# Shaping a minibinder for a cytochrome P460 domain

The surface this binder covers combines a hydrophobic patch of proline, leucine and phenylalanine side chains, an alanine-rich stretch of helix, and several charged residues. It belongs to a cytochrome P460 domain-containing protein from Thermaceae.

Target sequence: MRSKAAVGLLALGLGVLAQEGFPYPEGFRFWTHVKSMEIQRGHPLYEAFGGLHHIYANPQALAGYLSGKRAFPEGSVIVFDLLEARAEGQALVEGPRKLIGVMVKDSRRYPETEGWGYYAFGADGKPLAIDPKACHACHQGAANTDFVFSAFRP

Starting minibinder, 93 residues: QLRMSPITFPVEDGETLTLGPPKKKENGDYVFVAMDGPMDEDDMLSKIYTLVYKAKKDELIYEYFEFDGENYNLIKEKKVKRTLEELEKMIKR

Structure prediction before any mutation:
């Protein structure tokens, strides 16, 4: 077990979060759709999250949304899919993807952010450098619902 | 690459705001947000806080909004005194 990969991972592992990446959640658009929202000009969040977004939940996250206490089980993955919103022929349609945000429930991996890992990927599908503590700081506003802002309407 | 680090920023005597990652606009403005629940039945946040750097005026502006069921209303707006150096430190963490 002398491989360069093992040693390299240990060396990079001292910067733990850099080595604990999460793969792009391929196929997330096949998961359960939770909700959609367009944030339009004039909304206080327009500059940060303007556009059309959809929320998707894997099976574990759906169980969390359906639980009475909104408690998300281990292995929950939630995707925030943010696209440009375009008006075409009296329809609102999806434009190009701007980014995706990903929340991953794993209490062993993410004790510093209360069980949630936070990841982001740009329009090209490549990881964006983020500080999960910054993401979690905003999500403290949803502490009563296990740090998840969205609700599922079956 | 924009770094998304939390910033604890004093906005008034005895009040601080912990801000999420900034959004840099093409005109040089920066927008920082903070959010507070609970959400209403339509997933609308009840309280939203922003700190906006207006590059053209070189001003930092704290704004606080409340949702009334139909619109976000500006409740409080204050100019926050900070130097350009302090802003750059906030942005480049």
């Amino acid at each position: 077990m002398r491989s360069k990969a093992a040693v390299g991972l240990l060396a990079l592992g001292l910067g733990v979060l850099a080595q604990e990446g999460f793969p792009y959640p391929e196929g997330f658009r096949f998961w359960t759709h939770v909700k959609s929202m367009e944030i339009q000009r004039g909304h206080p969040l327009y500059e940060a999250f303007g556009g059309l977004h959809h929320i998707y939940a894997n099976p574990q996250a759906l169980a969390g949304y359906l639980s009475g206490k909104r408690a998300f089980p281990e292995g929950s993955v939630i995707v925030f899919d943010l696209l440009e919103a375009r008006a075409e022929g009296q329809a609102l349609v999806e434009g190009p993807r701007k980014l995706i945000g990903v929340m991953v429930k794993d209490s062993r991996r993410y004790p510093e952010t209360e069980g949630w890992g936070y990841y982001a990927f740009g329009a090209d599908g490549k990881p964006l450098a983020i500080d999960p503590k910054a993401c979690h700081a905003c999500h403290q506003g949803a502490a009563n619902t296990d740090f998840v802002f969205s609700a599922f309407r079956p | 690459q924009l770094r998304m680090s939390p910033i604890t920023f004093p906005v008034e005597d005895g009040e601080t705001l912990t801000l999420g990652p900034p959004k840099k606009k093409e005109n040089g403005d920066y927008v920082f947000v903070a959010m507070d629940g609970p959400m209403d039945e339509d997933d609308m946040l009840s309280k939203i806080y922003t700190l906006v750097y207006k590059a053209k005026k070189d001003e930092l502006i704290y704004e606080y909004f409340e949702f009334d069921g139909e619109n976000y209303n500006l409740i409080k707006e204050k100019k926050v005194k900070r130097t350009l150096e302090e802003l750059e430190k906030m942005i480049k963490r």

All structures and outcomes here are computed, and none is confirmed by experiment. Each round mutates the best design so far, called the reference, and is compared with it.

## The binder's long loop and neighboring strands

Binder Met39, in a loop, rests against target Phe149. In which direction does Met39 to Pro push predicted binding? Nowhere; it stays about level, and methionine is kept. Proline also reaches Phe149, so this contact apparently needs no long side chain.

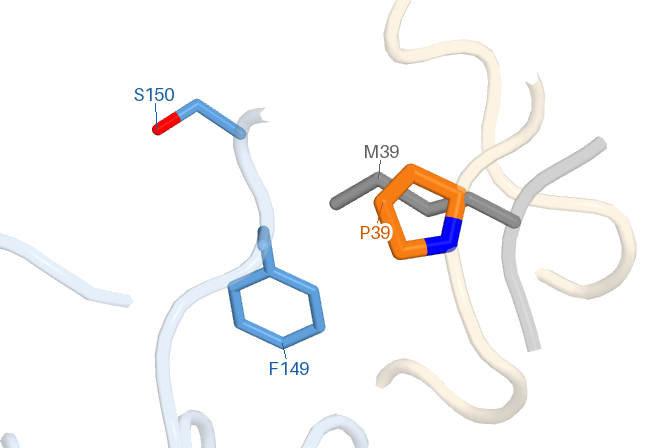
Binder Met39 to Pro, with the old side chain gray, the new one orange, and target Phe149 and Ser150 blue. Each close-up shows one of several predicted models, with close polar atoms joined by dashes; the text goes by what most predictions agree on, which may be fewer bonds.

Binder Lys25, on strand 3, lies against target Glu47 and forms a salt bridge with it. If we mutate Lys25 to Leu, is the binder expected to hold on any differently? Yes, it holds on better, and this becomes the reference. Leucine still touches Glu47, while binder Lys23 gains a hydrogen bond to the backbone of target Ala48. Packing and strand placement may outweigh the lost salt bridges, here and between binder Asp42 and target Arg153.

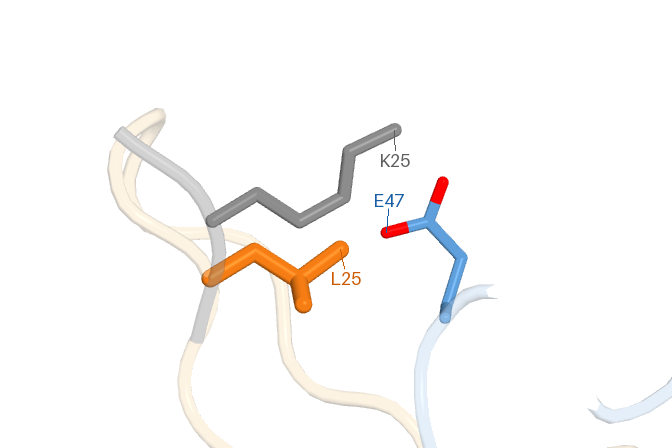
Binder Lys25 to Leu beside target Glu47.

Binder Asp43 touches target Lys35 and hydrogen-bonds to the backbone of target Ala151, while binder Ile48, on strand 5, covers target Pro44 and Leu45. Would Asp43 to Tyr with Ile48 to Val mature affinity? No, predicted affinity erodes sharply. Valine keeps both partners, and tyrosine trades the backbone bond for one to target Arg153. That trade may be costly, but either mutation could be responsible.

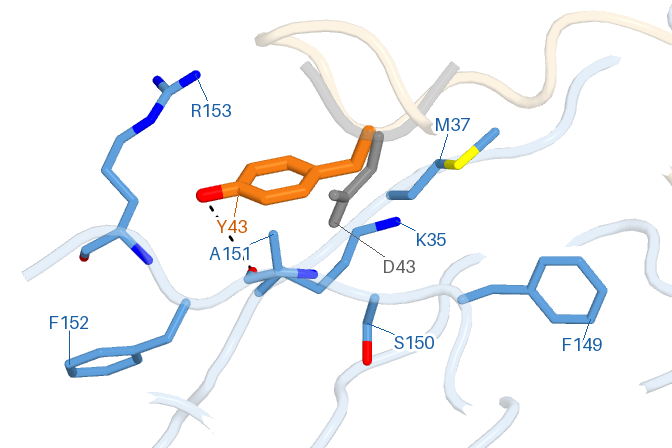
Binder Asp43 to Tyr near target Lys35, Ala151 and Arg153.

Binder Leu25 leans on target Glu47. Is modelled binding worse or better with Leu25 to Tyr? Far worse. The binder can no longer be placed reliably, perhaps because a rigid ring fits poorly where leucine sits.

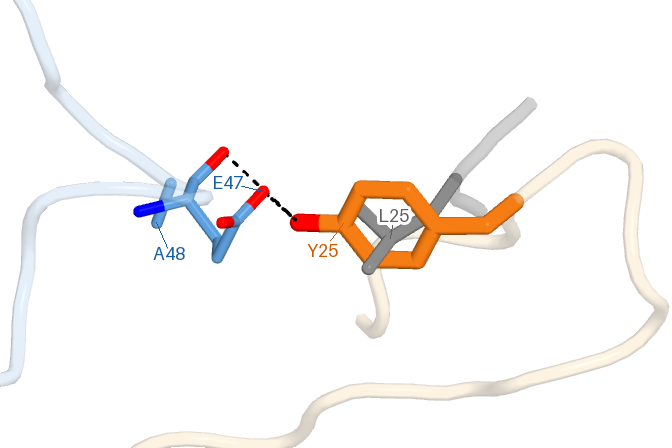
Binder Leu25 to Tyr with target Glu47 and Ala48.

Binder Ala34, on strand 4, grazes target Cys138. Which way does Ala34 to Val push computed binding? Downward. Valine finds no consistent partner, and binder Lys23 loses its bond to target Ala48, suggesting that the branched side chain shifts the sheet.

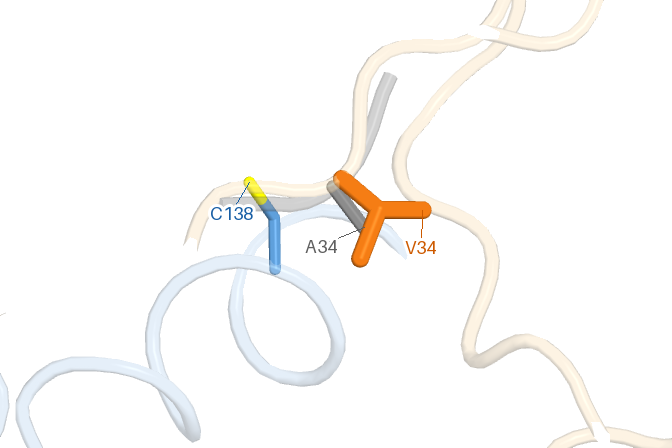
Binder Ala34 to Val near target Cys138.

## The hydrophobic patch and its rim

Binder Tyr72, on strand 7, lies against target His43 and Pro44. With Tyr72 to Asn, does the predicted hold change? Yes, it weakens greatly, and no dependable binding arrangement emerges. Aromatic rings pack well against proline, and a small amide probably cannot replace that surface.

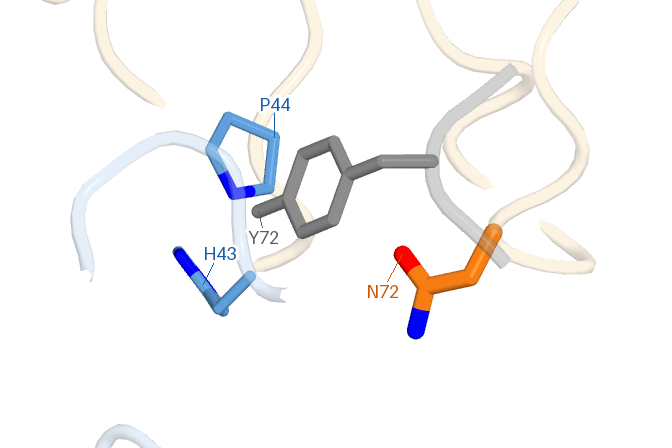
Binder Tyr72 to Asn, overlaid on the reference pose, with target His43 and Pro44.

Binder Leu25 contacts target Glu47, and binder Asp43 meets target Lys35 and Ala151. Would Leu25 to Val with Asp43 to Glu count as affinity-maturing? No, expected affinity falls. Valine still touches Glu47, and glutamate keeps the backbone bond to Ala151 while adding a salt bridge to Lys35. These contacts do not explain the decline.

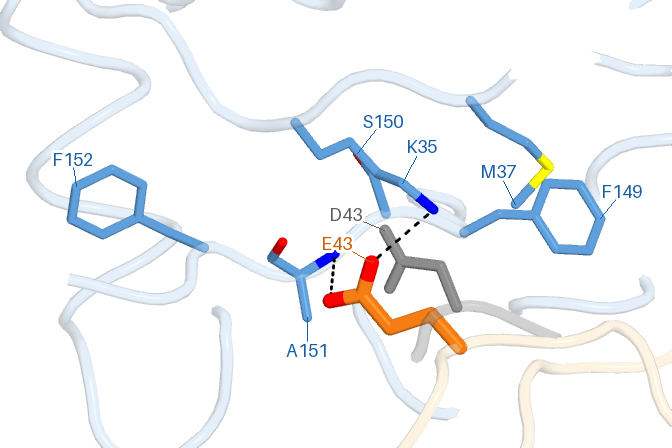
Binder Asp43 to Glu near target Lys35, Phe149 and Ala151.

Binder Val33, on strand 4, sits against target Leu45. Is predicted binding worse or better with Val33 to Lys? Much worse, leaving the binder's position uncertain. The likely cost is pressing a charge against a hydrophobic surface.

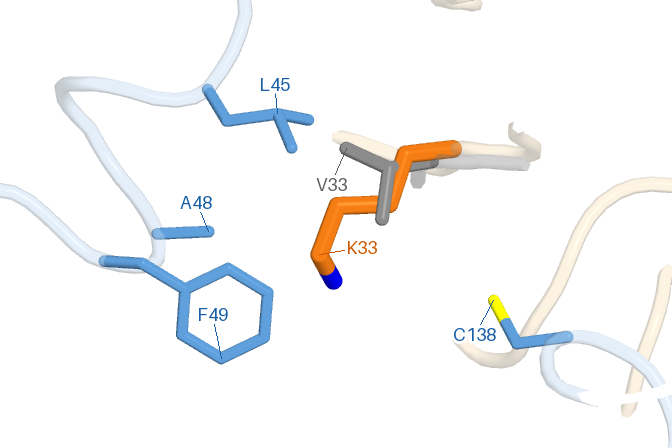
Binder Val33 to Lys with target Leu45, Ala48, Phe49 and Cys138.

Binder Glu41, in the long loop, has no consistent target contact in the reference. Where does Glu41 to Leu send modelled binding? Steeply downward, with no reliable placement. Contacts offer no explanation, though the loop may need a polar residue here to keep its shape.

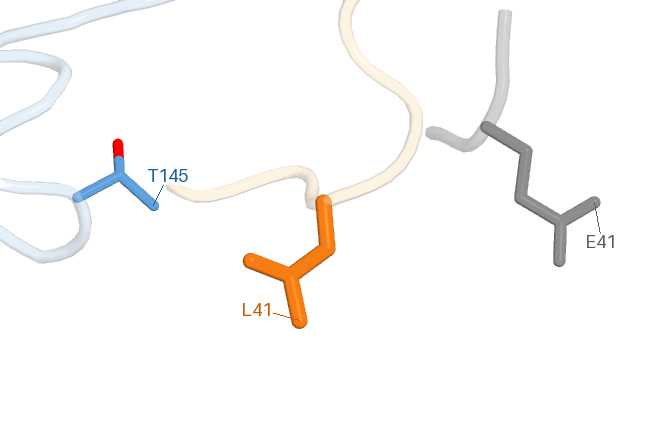
Binder Glu41 to Leu, overlaid on the reference pose, near target Thr145.

## The target's helix and the adjoining patch

Binder Pro6, in a loop, rests on target Ala134, and binder Thr50, on strand 5, brushes target Pro44. If we swap in Pro6 to Gln and Thr50 to Tyr, does the binder hold on differently? Yes, it is predicted to lose much of its hold, and its position becomes unclear. Lost proline rigidity or crowding by tyrosine could each contribute.

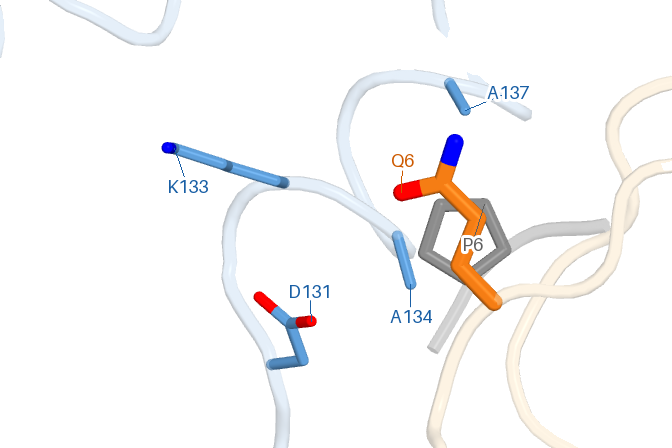
Binder Pro6 to Gln with target Lys133, Ala134 and Ala137.

Binder Met35, on strand 4, spans target Leu45, Cys138 and Phe149. Would Met35 to Ile mature affinity? No, it erodes computed affinity. Isoleucine keeps Cys138 and Phe149 but loses target Leu45, probably because it lacks methionine's flexible reach.

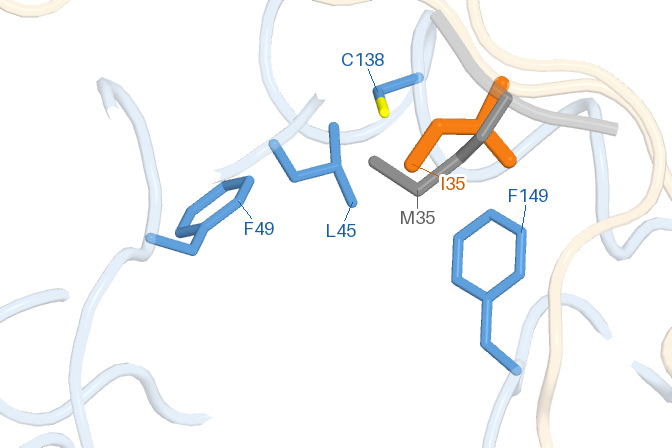
Binder Met35 to Ile among target Leu45, Phe49, Cys138 and Phe149.

Binder Ser5, in a loop, lightly touches target Asp131 and Ala134, while binder Gly20, on strand 2, skims target Ala134 and Cys138. Is expected binding worse or better with Ser5 to Arg and Gly20 to Asp? Far worse, and the complex cannot be modelled with confidence. Larger, charged side chains may not fit so near the helix, though their effects cannot be separated.

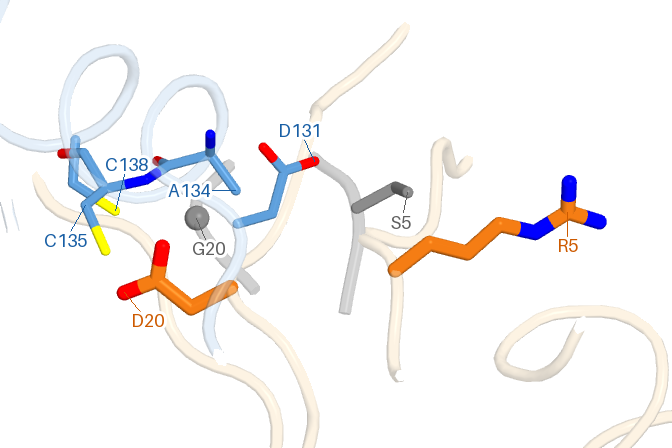
Binder Ser5 to Arg and Gly20 to Asp with target Asp131, Ala134 and Cys138.

Binder Ile48 covers target Pro44 and Leu45. In which direction does Ile48 to Ala move predicted binding? Downward. Alanine reaches only Pro44, and binder Met35 loses target Cys138. New polar contacts from the long loop to target Arg153 apparently cannot offset the thinner packing.

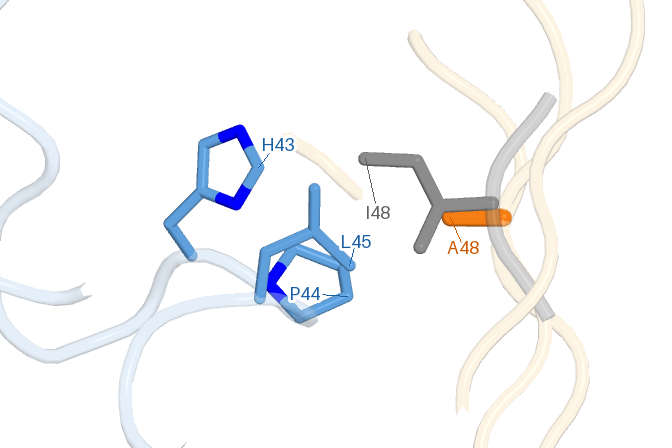
Binder Ile48 to Ala with target His43, Pro44 and Leu45.

Binder Pro21, in a loop, sits on target Ala134. Does Pro21 to Phe alter the modelled hold? Yes, the binder holds on better, and this becomes the reference. Phenylalanine reaches target Phe49 and makes a backbone-to-backbone hydrogen bond with Ala134. Both may help, since the mutation supplies an aromatic ring and a backbone NH that proline lacks.

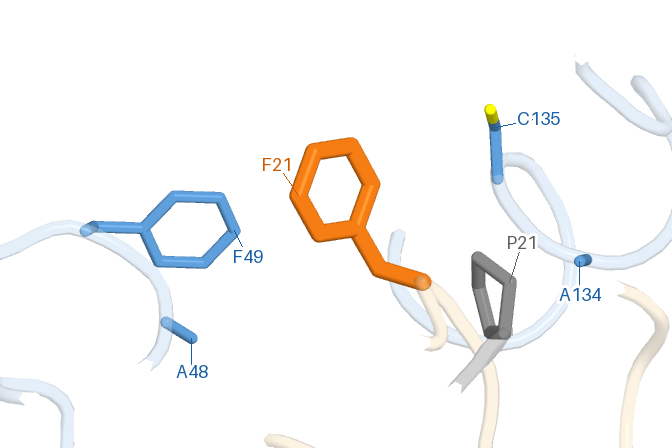
Binder Pro21 to Phe with target Ala48, Phe49, Ala134 and Cys135.

## Around target Pro44 and Arg153

Binder Phe65, on strand 6, touches target Pro44. Would Phe65 to Asn be affinity-maturing? No, predicted affinity stays roughly flat, and phenylalanine remains. Asparagine still meets Pro44, and polar contacts return elsewhere, including the salt bridge from binder Asp42 to target Arg153. This ring seems dispensable.

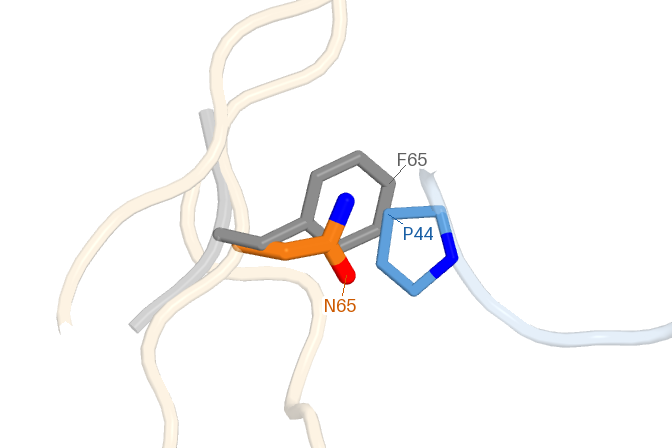
Binder Phe65 to Asn beside target Pro44.

Binder Leu25 now only grazes target Glu47, while binder Ile48 still covers target Pro44 and Leu45. Is computed binding worse or better with Leu25 to Arg and Ile48 to Phe? Much worse, with no trustworthy placement. The ring may crowd the patch, or arginine may undo leucine's benefit.

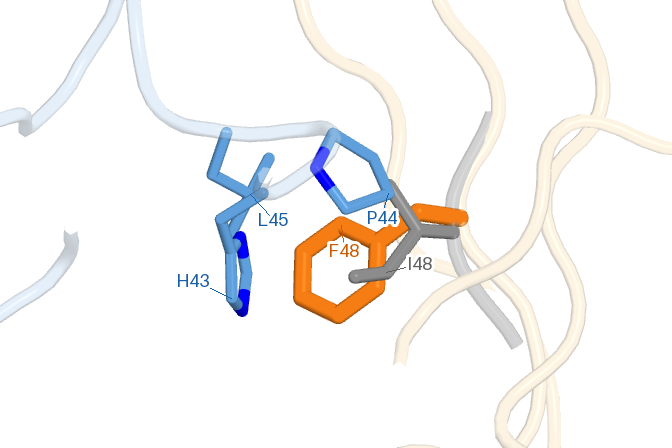
Binder Ile48 to Phe, overlaid on the reference pose, with target His43, Pro44 and Leu45.

Binder Tyr72 still lies against target His43 and Pro44. Which way does Tyr72 to Asn push predicted binding in this reference? Sharply downward, again leaving the pose unresolved. Binder Phe21 apparently cannot compensate for the missing ring.

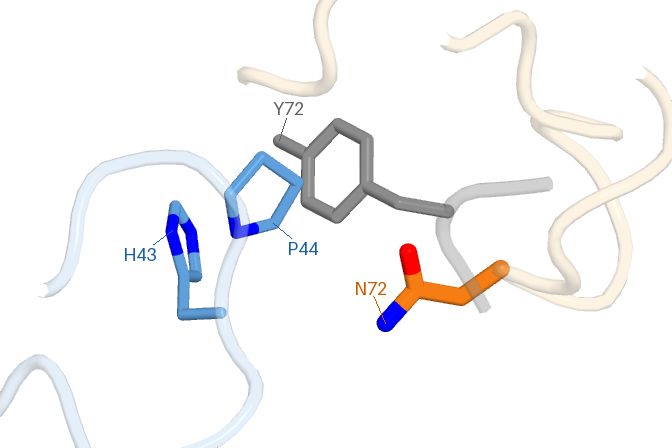
Binder Tyr72 to Asn, laid onto the reference pose, beside target His43 and Pro44.

Binder Met39 now lacks a steady partner, and binder Asp42 just brushes target Arg153. With Met39 to Glu and Asp42 to Ser, is the hold expected to differ? Yes, it improves, and both mutations are kept. Neither adds a contact, so the cause is unclear. Binder Lys23 loses its packing against target Ala48 but is also no longer close to target Lys98, which may ease repulsion.

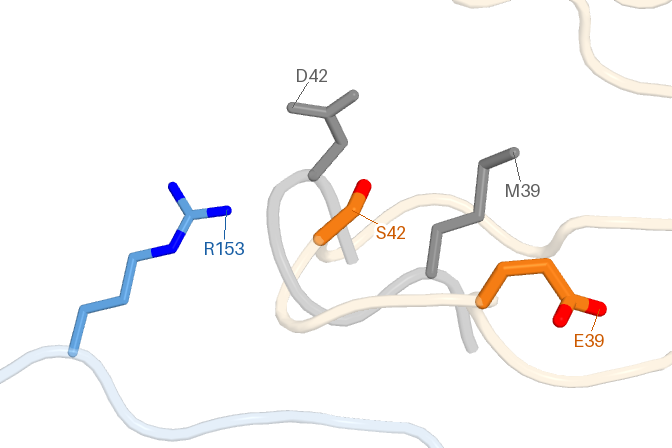
Binder Met39 to Glu and Asp42 to Ser with target Arg153.

## The interface as a whole

The best design carries Pro21 to Phe, Lys25 to Leu, Met39 to Glu and Asp42 to Ser. It is predicted to bind far better than the starting design, and its interface is modelled with confidence.

Final sequence: QLRMSPITFPVEDGETLTLGFPKKLENGDYVFVAMDGPEDESDMLSKIYTLVYKAKKDELIYEYFEFDGENYNLIKEKKVKRTLEELEKMIKR

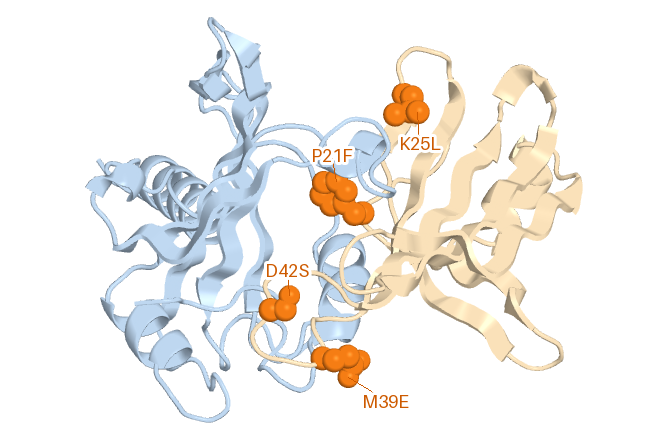
The final complex, with the target pale blue, the binder pale orange, and side chains that differ from the start as orange spheres.

The predictions favor a binder that covers target Pro44, Leu45 and Phe149 with well-fitted hydrophobic side chains. On the binder, that means a nonpolar Val33, a long and flexible Met35, the aliphatic bulk of Ile48, and the ring of Tyr72, whereas the ring of Phe65 appears optional. Binder Phe21 extends this coverage to target Phe49, and backbone hydrogen bonds join binder Phe21 and Gly37 to target Ala134 and Gly141, respectively.

At the binder's rim, the predictions prefer leucine at position 25 to lysine or tyrosine, and favor a polar loop with Glu39 and Ser42 together and Glu41 retained. They argue against lysine at 33, valine at 34, leucine at 41, and shorter side chains at 35, 48 or 72. Larger residues at binder positions 5, 6, 20, 43, 48 and 50 also deserve caution, although that evidence comes only from paired mutations. An added salt bridge is no assurance of better predicted binding here, especially when packing is lost along with it.